# How does a small antibody domain grip a greasy helical surface edged with charge?

Q: What is the target, and what problem does its surface pose?

A: The target is a DUF2513 domain-containing protein from the Bacillus subtilis group. The binder is a nanobody, a single antibody domain that reaches its target mainly through three loops, CDR1 to CDR3. Structures and outcomes alike are computed here; nothing was measured in an assay.

Target sequence: MQRDMDLIRKLLIGIVDRDFSSIYNEYSREVIDYHMDLLEQEGYIEYTFKTKSGSTIKGLTWKGHDFLEVIKKDTFWEKIKPELKKHTIPLSFEIIVPFIKEIIARQFSQEK

Starting nanobody sequence: EVQLVESGGGLVQAGGSLRLSCVASGITVSDNALAWYRQPPGNERDWVATIYATITIYADSVKGRFTVSRDNAKNTLYLQMNSLEPEDTATYYCWDDFSKIWGQGTLVTVSS

Folding the sequences together gives this model.
Amino acid sequence: MQRDMDLIRKLLIGIVDRDFSSIYNEYSREVIDYHMDLLEQEGYIEYTFKTKSGSTIKGLTWKGHDFLEVIKKDTFWEKIKPELKKHTIPLSFEIIVPFIKEIIARQFSQEK
Amino acid sequence: EVQLVESGGGLVQAGGSLRLSCVASGITVSDNALAWYRQPPGNERDWVATIYATITIYADSVKGRFTVSRDNAKNTLYLQMNSLEPEDTATYYCWDDFSKIWGQGTLVTVSS
Repeated sequence: MQRDMDLIRKLLIGIVDRDFSSIYNEYSREVIDYHMDLLEQEGYIEYTFKTKSGSTIKGLTWKGHDFLEVIKKDTFWEKIKPELKKHTIPLSFEIIVPFIKEIIARQFSQEK
Repeated sequence: EVQLVESGGGLVQAGGSLRLSCVASGITVSDNALAWYRQPPGNERDWVATIYATITIYADSVKGRFTVSRDNAKNTLYLQMNSLEPEDTATYYCWDDFSKIWGQGTLVTVSS
């Protein structure tokens, strides 16, 4: 299953807002669960508990909040997303967040 | 109408410090990506620093010496410049990414 960076962003926002309603209308449970597992593996989200019968999301970790901060604004997201696809950047915080900040820095350095 | 008005420039000796201000009207500094640029005499305008939400990003030439910040109550952007060098001599401009508006600039001269 290929990672969907739009879904990653929507999931982080949805966790903060406590609202997944639009996500459930757009994505299958299987796709959502796959991306939630990626977010947990990379340390962006935390569960209060997670069992086969159910789970409760505690919220975003400090890494999750910092990651969301660099991707949440729509105008920058439209510039960031193509670069992430083009370069196949790993989802790990130590790689993806500095890469995104460099995209933003490049945009500002080119303004005249 | 959006306006950005810089102040705080002046003459300072190498090794000194200076704080620039940019008072905004027509926008809210907390909602926008705002940046400082500088234009050395006879050269092109160069990006210095950006503040966006809780994120600050700096050009390599000023990292560790300059700090961008804002005061939301005063709708004002700041640039704290420490350990100034003659190479920092420039007209400093603030810029709003949303409106694409430049300030008038404030001159900083660093003498050796």

Both chains are numbered straight along the sequence shown. The target site is built mostly from helices. Val70, Phe76, Phe93, Val97, Ile104 and Phe108 offer greasy surface, while Lys73, Lys79, Lys101 and Lys112 bring positive charge and Asp66, Glu69 and Glu111 negative charge. A binder has to cover the grease without stranding charges. The starting nanobody sets mainly CDR2 and CDR3 against this surface, helped by CDR1 and a few framework residues. It is the first working design, and each candidate is compared with the working design of its moment.

## 1. Ile57Asp

Q: When comparing with the working design, could you kindly tell me if the Ile57Asp version, changed in CDR2, has improved binding to the target?

A: No, predicted binding has declined, and by a wide margin. Ile57 packs on the target's Lys101, Ile104 and Ala105. With Asp57 the prediction settles on no reliable placement, so its new contacts cannot be described. A likely reason is that Asp is charged and short: it gives up the greasy contact and may not reach far enough to make use of Lys101. Ile57 stays.

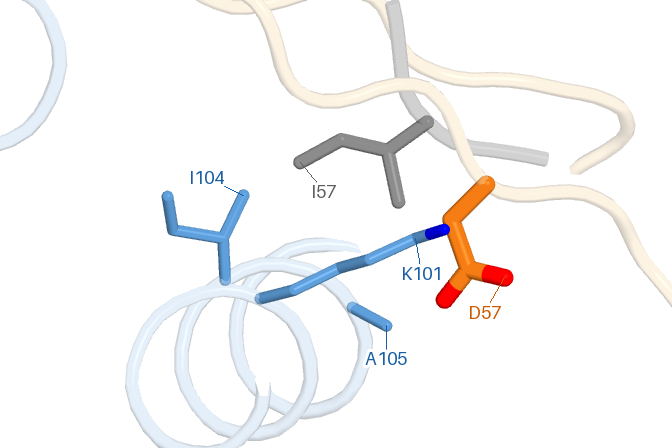
Close-up of Ile57Asp, with the old side chain in gray, the new one in orange and target residues Lys101, Ile104 and Ala105 in blue. The close-ups each come from a single predicted structure, whose polar contacts are dashed; only those that persist from model to model count as bonds in the text.

## 2. Tyr52Asp/Trp95Tyr

Q: Can you tell me, please, whether binding to the target gets worse or better with the Tyr52Asp/Trp95Tyr variant, one mutation in CDR2 and one in CDR3?

A: Worse, most likely, and by a lot. In the working design the Tyr52 side chain hydrogen-bonds to the backbone of target Lys73 and packs on Lys73 and Phe76, while Trp95 packs on Phe108 and Glu111. The variant's position on the target is too uncertain to read. Asp52 has no aromatic ring to lay against Phe76, which may matter, but the pair cannot be separated. The working design is unchanged.

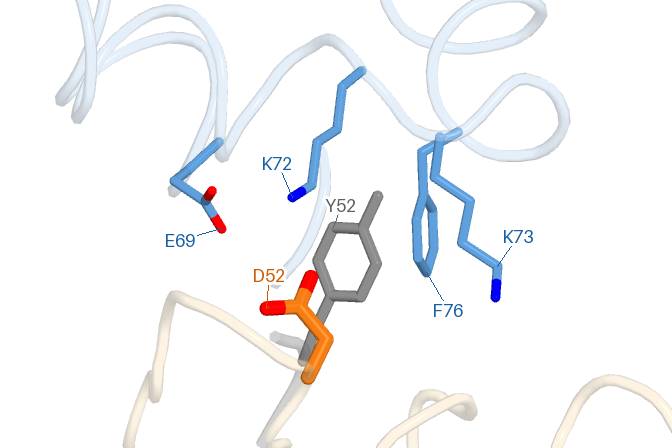
Close-up of Tyr52Asp, the variant laid onto the earlier design's pose, with target residues Glu69, Lys72, Lys73 and Phe76.

## 3. Ile55Tyr/Trp95Glu

Q: Does Ile55Tyr/Trp95Glu, again pairing CDR2 with CDR3, impair binding of this binder to the target?

A: Yes, binding is predicted to be strongly impaired. Ile55 packs on target Glu69 and Val70, and Trp95 on Phe108 and Glu111. Once more, no trustworthy arrangement emerges for the variant. Glu95 would bring a negative charge toward the negative Glu111, a plausible part of the trouble, though Tyr55 may share the blame. Neither mutation is kept.

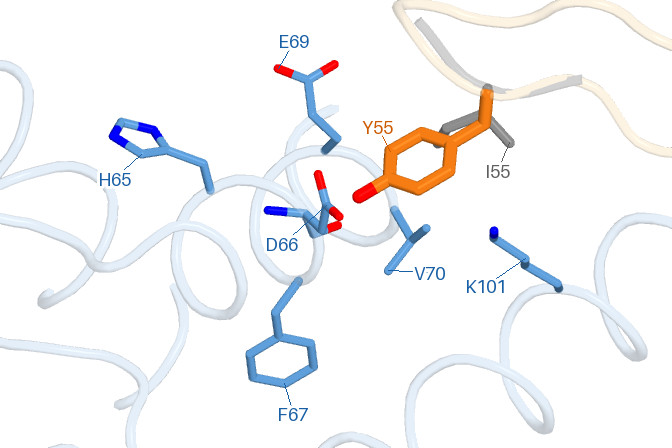
Close-up of Ile55Tyr, the variant laid onto the earlier design's pose, with target residues His65, Asp66, Phe67, Glu69, Val70 and Lys101.

## 4. Ile55Leu

Q: If we swap in the Ile55Leu variant, a single CDR2 mutation, does the binder hold onto the target any differently?

A: Yes, it is predicted to hold on far better. Ile55 packs on target Glu69 and Val70; Leu55 packs on Val70 and Lys101. Around it, the Tyr52 side chain gains a hydrogen bond to the backbone of Val70 and packs on that residue, and Ala53 packs on Glu69. Leu is as greasy as Ile but differently branched, which may let its neighbours settle closer. Leu55 joins the working design.

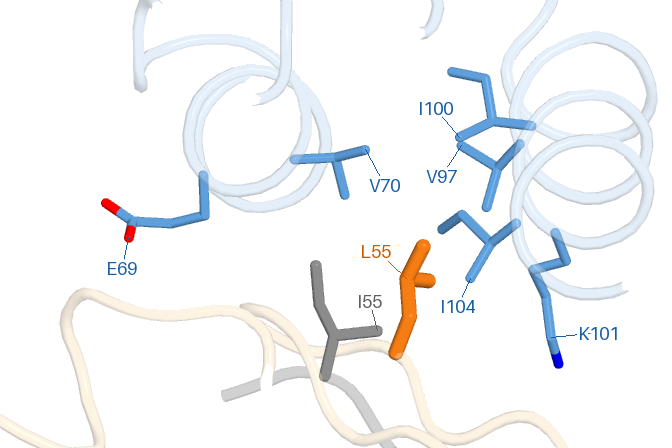
Close-up of Ile55Leu, with target residues Glu69, Val70, Val97, Ile100, Lys101 and Ile104.

## 5. Ile57Tyr/Phe98Ala

Q: Can Ile57Tyr/Phe98Ala, in CDR2 and CDR3, be regarded as beneficial for engagement of the target?

A: No, it is predicted to be highly detrimental. Tyr57 keeps Ile57's contacts with target Lys101, Ile104 and Ala105. Phe98 packs on Thr75, whereas Ala98 only grazes Lys73. Framework contacts go too: Tyr37 with Phe108, Trp47 with Ala105, and the Glu44 salt bridge to Lys112. Ala's small size at 98 is the likelier weakness, but the two mutations are not tested apart. Both are dropped.

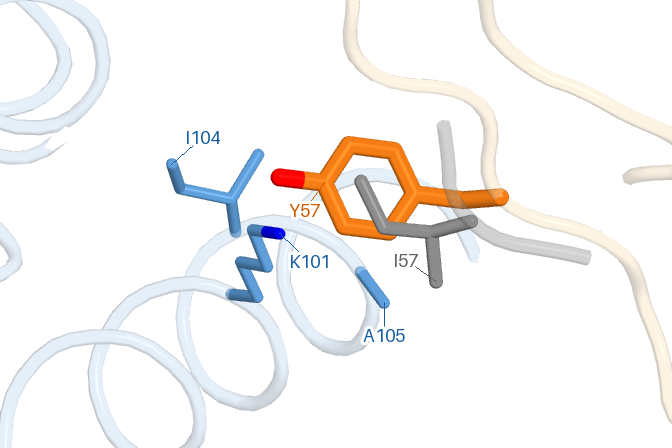
Close-up of Ile57Tyr, with target residues Lys101, Ile104 and Ala105.

## 6. Asn32His/Thr54Gly

Q: Claim: the Asn32His/Thr54Gly variant, changed in CDR1 and CDR2, is a better binder than the working design. Agree or disagree?

A: Disagree; it is predicted to bind far worse. Yet residue 32 has no steady contact with the target as Asn or as His. Thr54 touches target Asp66 and Val70 only lightly, and Gly54 loses even that. Contacts this small do not explain so large a fall. The working design stands.

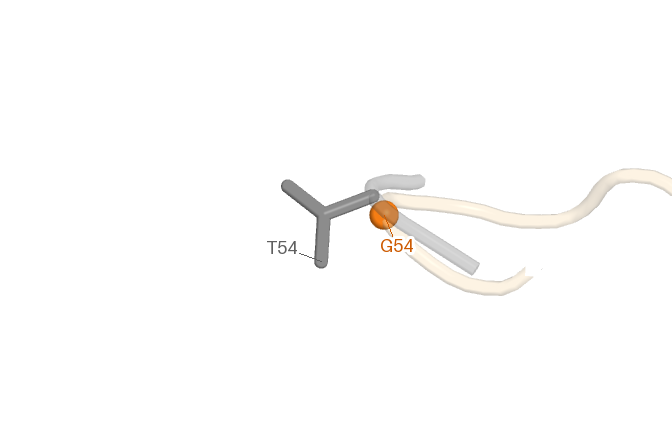
Close-up of Thr54Gly, the old binder laid onto the new pose, with no target residue close enough to be drawn.

## 7. Thr54Gln/Leu55Ile

Q: When comparing with the working design, could you kindly tell me if the Thr54Gln/Leu55Ile version, changed at two neighbours in CDR2, has improved binding to the target?

A: No, predicted binding has declined sharply. Gln54 lightly touches target Glu69, where Thr54 brushed Asp66 and Val70. Ile55 still packs on Val70 and Lys101, as Leu55 does, but Tyr52 loses both its packing on Val70 and its hydrogen bond to that residue's backbone, and Ala53 leaves Val70. This fits Leu suiting position 55 better than Ile, though Gln54's share is unknown. Leu55 and Thr54 remain.

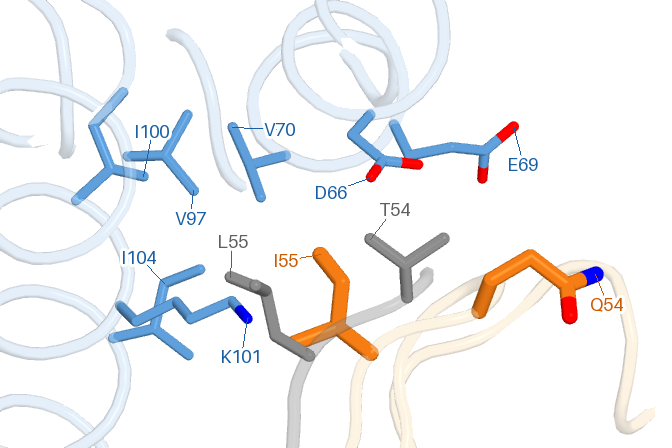
Close-up of Leu55Ile and Thr54Gln, with target residues Asp66, Glu69, Val70, Val97, Ile100, Lys101 and Ile104.

## 8. Tyr52Ala/Thr56Val

Q: Can you tell me, please, whether binding to the target gets worse or better with the Tyr52Ala/Thr56Val variant, both mutations lying in CDR2?

A: Worse, most likely, and by a large step. Tyr52 hydrogen-bonds through its side chain to the backbone of target Val70 and packs on Val70 and Phe76; Ala52 has no steady contact. Thr56 merely brushes Lys101, and Val56 makes no steady contact. The whole binder is also predicted to sit differently. Ala lacks both the ring and the hydroxyl of Tyr, a probable cause, although Val56 came along with it. Neither is carried forward.

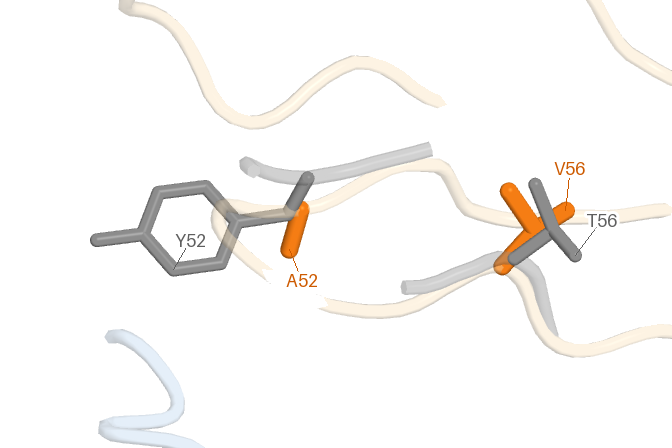
Close-up of Tyr52Ala and Thr56Val, the old binder laid onto the new pose, with no target residue close enough to be drawn.

## 9. Thr50Phe/Thr54Trp

Q: Does Thr50Phe/Thr54Trp, which places two large aromatics in CDR2, impair binding of this binder to the target?

A: No, it is predicted to improve binding, and plainly. Phe50 keeps Thr50's packing on target Ile104 and Phe108 and adds Phe76. Trp54 packs on Asp66, Glu69, Val70, Phe93 and Val97, and its side chain hydrogen-bonds to the backbone of Asp66. In exchange, Tyr52 loses its hydrogen bond to Val70, Trp95 leaves Phe108, and Asp97 comes near the like-charged Glu111. The wider greasy cover probably outweighs these costs. Phe50 and Trp54 join Leu55 in the working design.

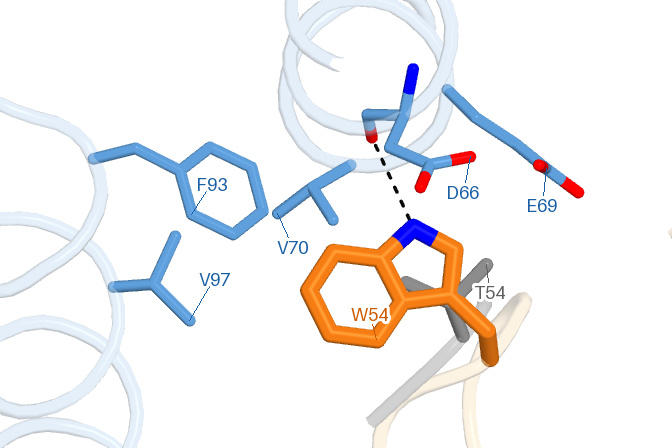
Close-up of Thr54Trp, with target residues Asp66, Glu69, Val70, Phe93 and Val97.

## 10. Ile57Glu

Q: If we swap in the Ile57Glu variant, back at CDR2 position 57, does the binder hold onto the target any differently?

A: Not really; the prediction is about the same as before. Glu57 packs only on target Lys101, giving up Ile104 and Ala105. Nearby, Phe50 trades Phe76 for Ala105, and the backbone of Thr56 gains a hydrogen bond to Lys101. Glu carries the opposite charge to Lys101 and is longer than Asp, which may offset the lost greasy contact. With no gain, Ile57 is kept.

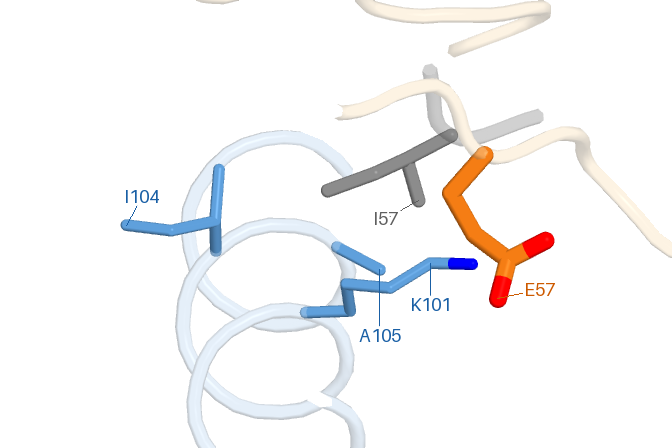
Close-up of Ile57Glu, with target residues Lys101, Ile104 and Ala105.

## 11. Phe98Leu

Q: Can Phe98Leu, a lone mutation in CDR3, be regarded as beneficial for engagement of the target?

A: No, it is predicted to be severely detrimental. Phe98 packs on target Lys73, Thr75 and Phe76; Leu98 packs on Lys86 instead. The salt bridge from Glu44 to Lys112 is lost as well. Leu is greasy but has no aromatic ring, so it probably cannot replace Phe beside Phe76. Phe98 stays.

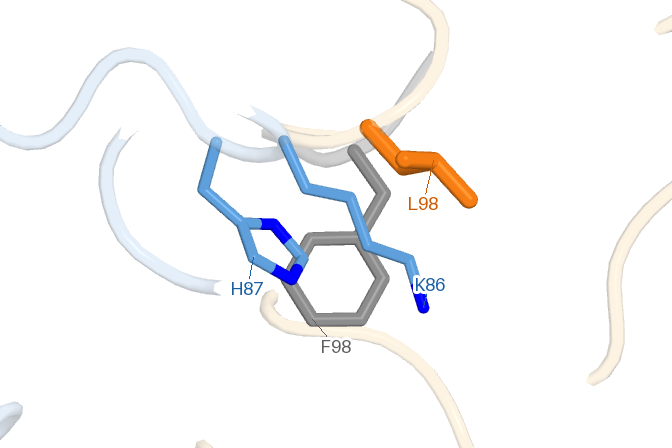
Close-up of Phe98Leu, the old binder laid onto the new pose, with target residues Lys86 and His87.

## 12. Asp31Glu/Asp97Glu

Q: Claim: the Asp31Glu/Asp97Glu variant, with one acid lengthened in CDR1 and another in CDR3, is a better binder than the working design. Agree or disagree?

A: Disagree; it is predicted to bind worse. The contacts hardly say why. Glu31 packs on target Lys73, which Asp31 only brushes. Glu97 keeps Asp97's salt bridge to Lys79, its packing on Phe108 and its awkward closeness to Glu111. Even the crowding between the binder's Lys100 and the target's Lys79 goes away. The cause stays open, and both Asp residues are retained.

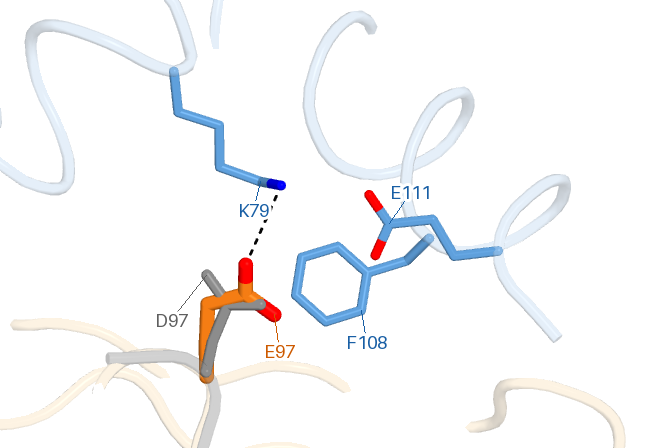
Close-up of Asp97Glu, with target residues Lys79, Phe108 and Glu111.

## 13. Trp54Lys/Asp97Ser

Q: When comparing with the working design, could you kindly tell me if the Trp54Lys/Asp97Ser version, changed in CDR2 and CDR3, has improved binding to the target?

A: No, predicted binding has declined greatly. Trp54 covers target Asp66, Glu69, Val70, Phe93 and Val97, and Asp97 forms a salt bridge with Lys79. The modelled variant finds no dependable seat on the target. Lys54 would put a charge where Trp54 meets greasy residues, and Ser97 has no charge to offer Lys79; either or both may be responsible. The working design is unchanged.

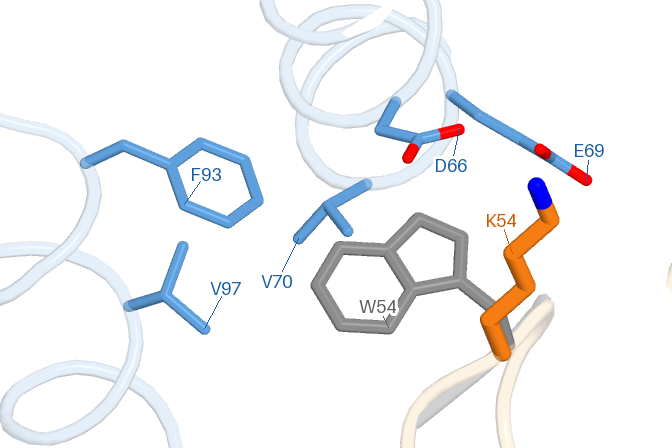
Close-up of Trp54Lys, the variant laid onto the earlier design's pose, with target residues Asp66, Glu69, Val70, Phe93 and Val97.

## 14. Phe50Ser

Q: Can you tell me, please, whether binding to the target gets worse or better with the Phe50Ser variant in CDR2?

A: Most likely neither. Ser50 packs on target Phe108 but gives up Phe76 and Ile104, as expected of a much smaller side chain. Other contacts appear: Trp95 packs on Phe108 and Glu111, and the backbone of Thr56 hydrogen-bonds to Lys101. These may make up for the loss. Phe50 is kept.

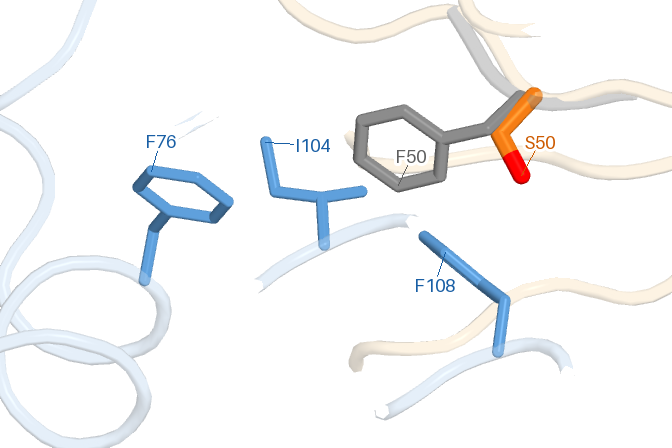
Close-up of Phe50Ser, with target residues Phe76, Ile104 and Phe108.

## 15. Tyr52Ala/Phe98Thr

Q: Does Tyr52Ala/Phe98Thr, in CDR2 and CDR3, impair binding of this binder to the target?

A: Yes, binding is predicted to be badly impaired. Tyr52 packs on target Val70, Lys73 and Phe76, and Phe98 on Lys73, Thr75 and Phe76. With both replaced, the model cannot place the binder with any confidence. Two aromatic rings disappear from around Phe76 at once, a likely reason, but the mutations cannot be weighed singly. Tyr52 and Phe98 remain.

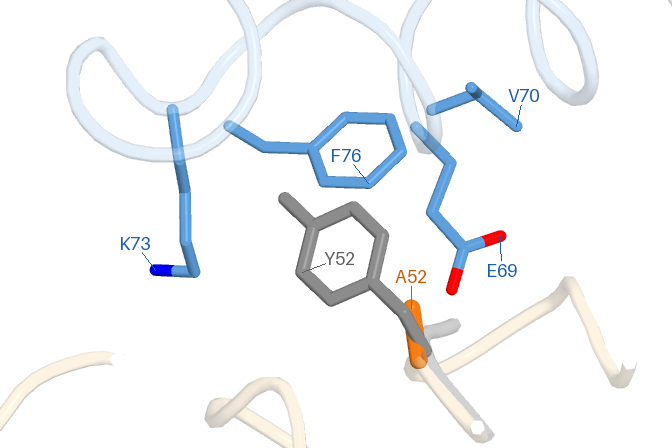
Close-up of Tyr52Ala, the variant laid onto the earlier design's pose, with target residues Glu69, Val70, Lys73 and Phe76.

## 16. Phe50Tyr/Trp54Ile

Q: If we swap in the Phe50Tyr/Trp54Ile variant, with both mutations in CDR2, does the binder hold onto the target any differently?

A: Yes, it is predicted to hold on better, by a plain margin. Tyr50 keeps Phe50's packing on target Phe76, Ile104 and Phe108. Ile54 packs on Asp66, Val70 and Phe93, losing Trp54's reach to Glu69 and Val97 and its hydrogen bond. Meanwhile the Tyr52 side chain hydrogen-bonds to the backbone of Glu69, Ala53 packs on Val70, and Leu55 on Phe76. The smaller yet still greasy Ile may give these neighbours room. Tyr50 and Ile54 now join Leu55 in the working design.

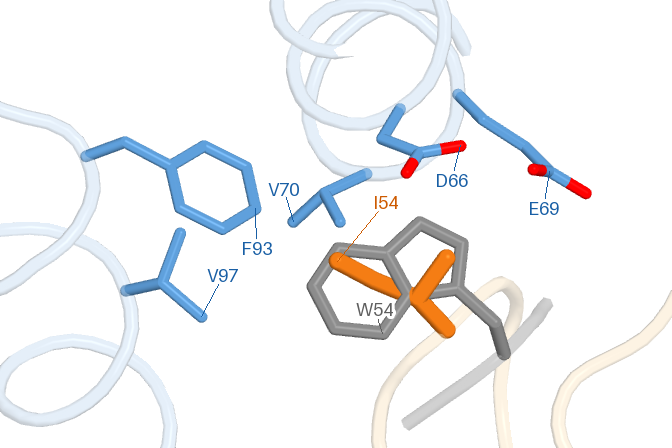
Close-up of Trp54Ile, with target residues Asp66, Glu69, Val70, Phe93 and Val97.

## 17. Thr56Arg

Q: Can Thr56Arg, another CDR2 mutation, be regarded as beneficial for engagement of the target?

A: No, it is predicted to be inconsequential. The backbone of Thr56 hydrogen-bonds to target Lys101; Arg56 only skims that residue, and Tyr52 stops packing on Lys73. Arg and Lys are both positive, so the longer side chain probably finds little to attract it here. Thr56 is kept.

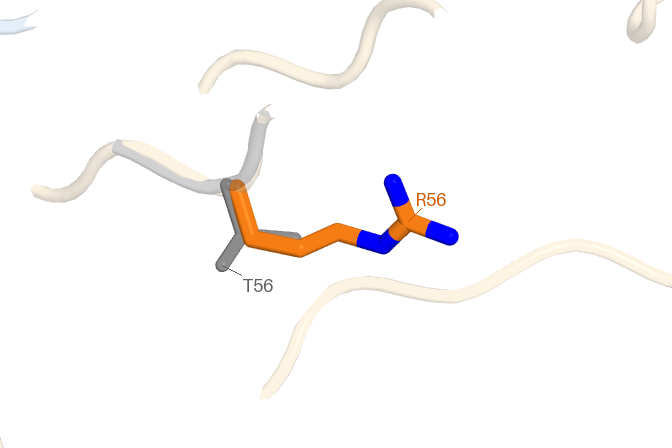
Close-up of Thr56Arg, with no target residue close enough to be drawn.

## 18. Leu55Phe/Lys100Ser

Q: Claim: the Leu55Phe/Lys100Ser variant, changed in CDR2 and CDR3, is a better binder than the working design. Agree or disagree?

A: Disagree; it is predicted to bind worse. Phe55 actually touches more of the target, packing on Val70, Val97, Ile100, Lys101 and Ile104, though no longer on Phe76. Ser100 has no steady contact and ends Lys100's closeness to the like-charged Lys79. But Tyr50 loses Phe76, Tyr52 loses Lys73 and Trp47 loses Ala105. The bulk of Phe55 may be displacing its neighbours, though Ser100's part is untested. Leu55 and Lys100 stay.

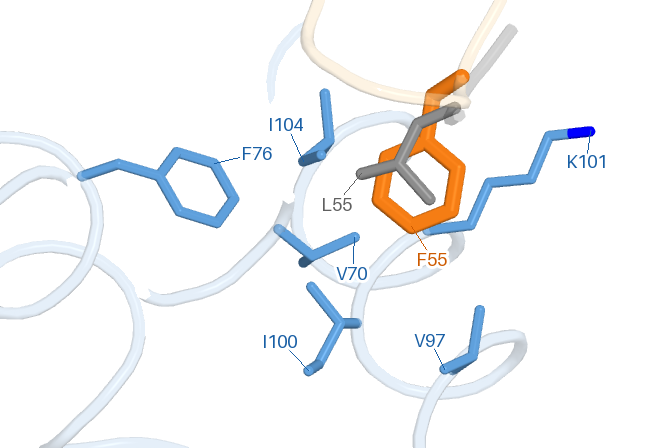
Close-up of Leu55Phe, with target residues Val70, Phe76, Val97, Ile100, Lys101 and Ile104.

## The best design

Q: Which design comes out on top?

A: The one from candidate 16, which differs from the start by Thr50Tyr/Thr54Ile/Ile55Leu. It is predicted to bind far better than the starting nanobody, with a confidently modelled interface.

Final nanobody sequence: EVQLVESGGGLVQAGGSLRLSCVASGITVSDNALAWYRQPPGNERDWVAYIYAILTIYADSVKGRFTVSRDNAKNTLYLQMNSLEPEDTATYYCWDDFSKIWGQGTLVTVSS

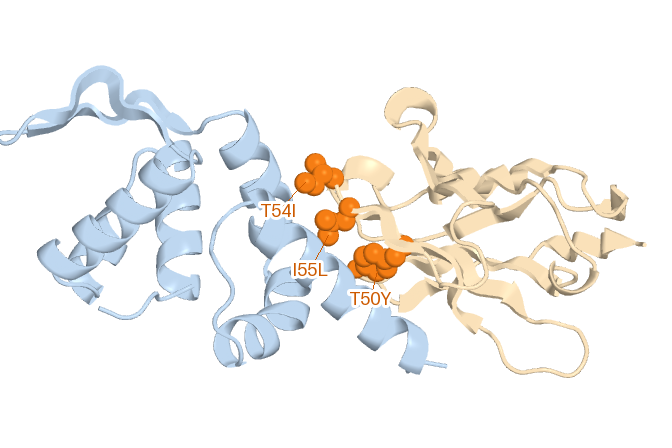
The whole final complex, with the target in pale blue, the binder in pale orange and the side chains that differ from the start as orange spheres.

## What this target wants from a binder

Q: Which positions carry the interface, and what should each one hold?

A: The predictions favor a greasy CDR2 backed by an aromatic CDR3 residue. Position 55 favors Leu: it beats Ile on its own, while Tyr and Phe appear only in losing pairs. Position 98 favors Phe against Phe76, since Leu alone is far worse. Tyr52 looks valuable for its ring and its hydrogen bonds to the target's backbone, but each replacement was tested beside another mutation.

Position 54 seems to like a greasy side chain, with Ile or Trp in the improved pairs and Gly, Gln or Lys in the losing ones. Position 50 is more forgiving: Phe and Ser come out level, and Tyr's own contribution is not isolated. Position 57 accepts Ile or Glu next to Lys101, but not Asp. Position 56 tolerates Arg without profit.

Q: And what is best avoided?

A: The predictions advise against shrinking the aromatics around Phe76 and against placing a short acid at position 57. Asp97, facing Lys79, is best left alone, though Glu and Ser were tried there only in pairs. More contact is not always better either: Phe55 touches more of the target, yet its pair is predicted to bind worse.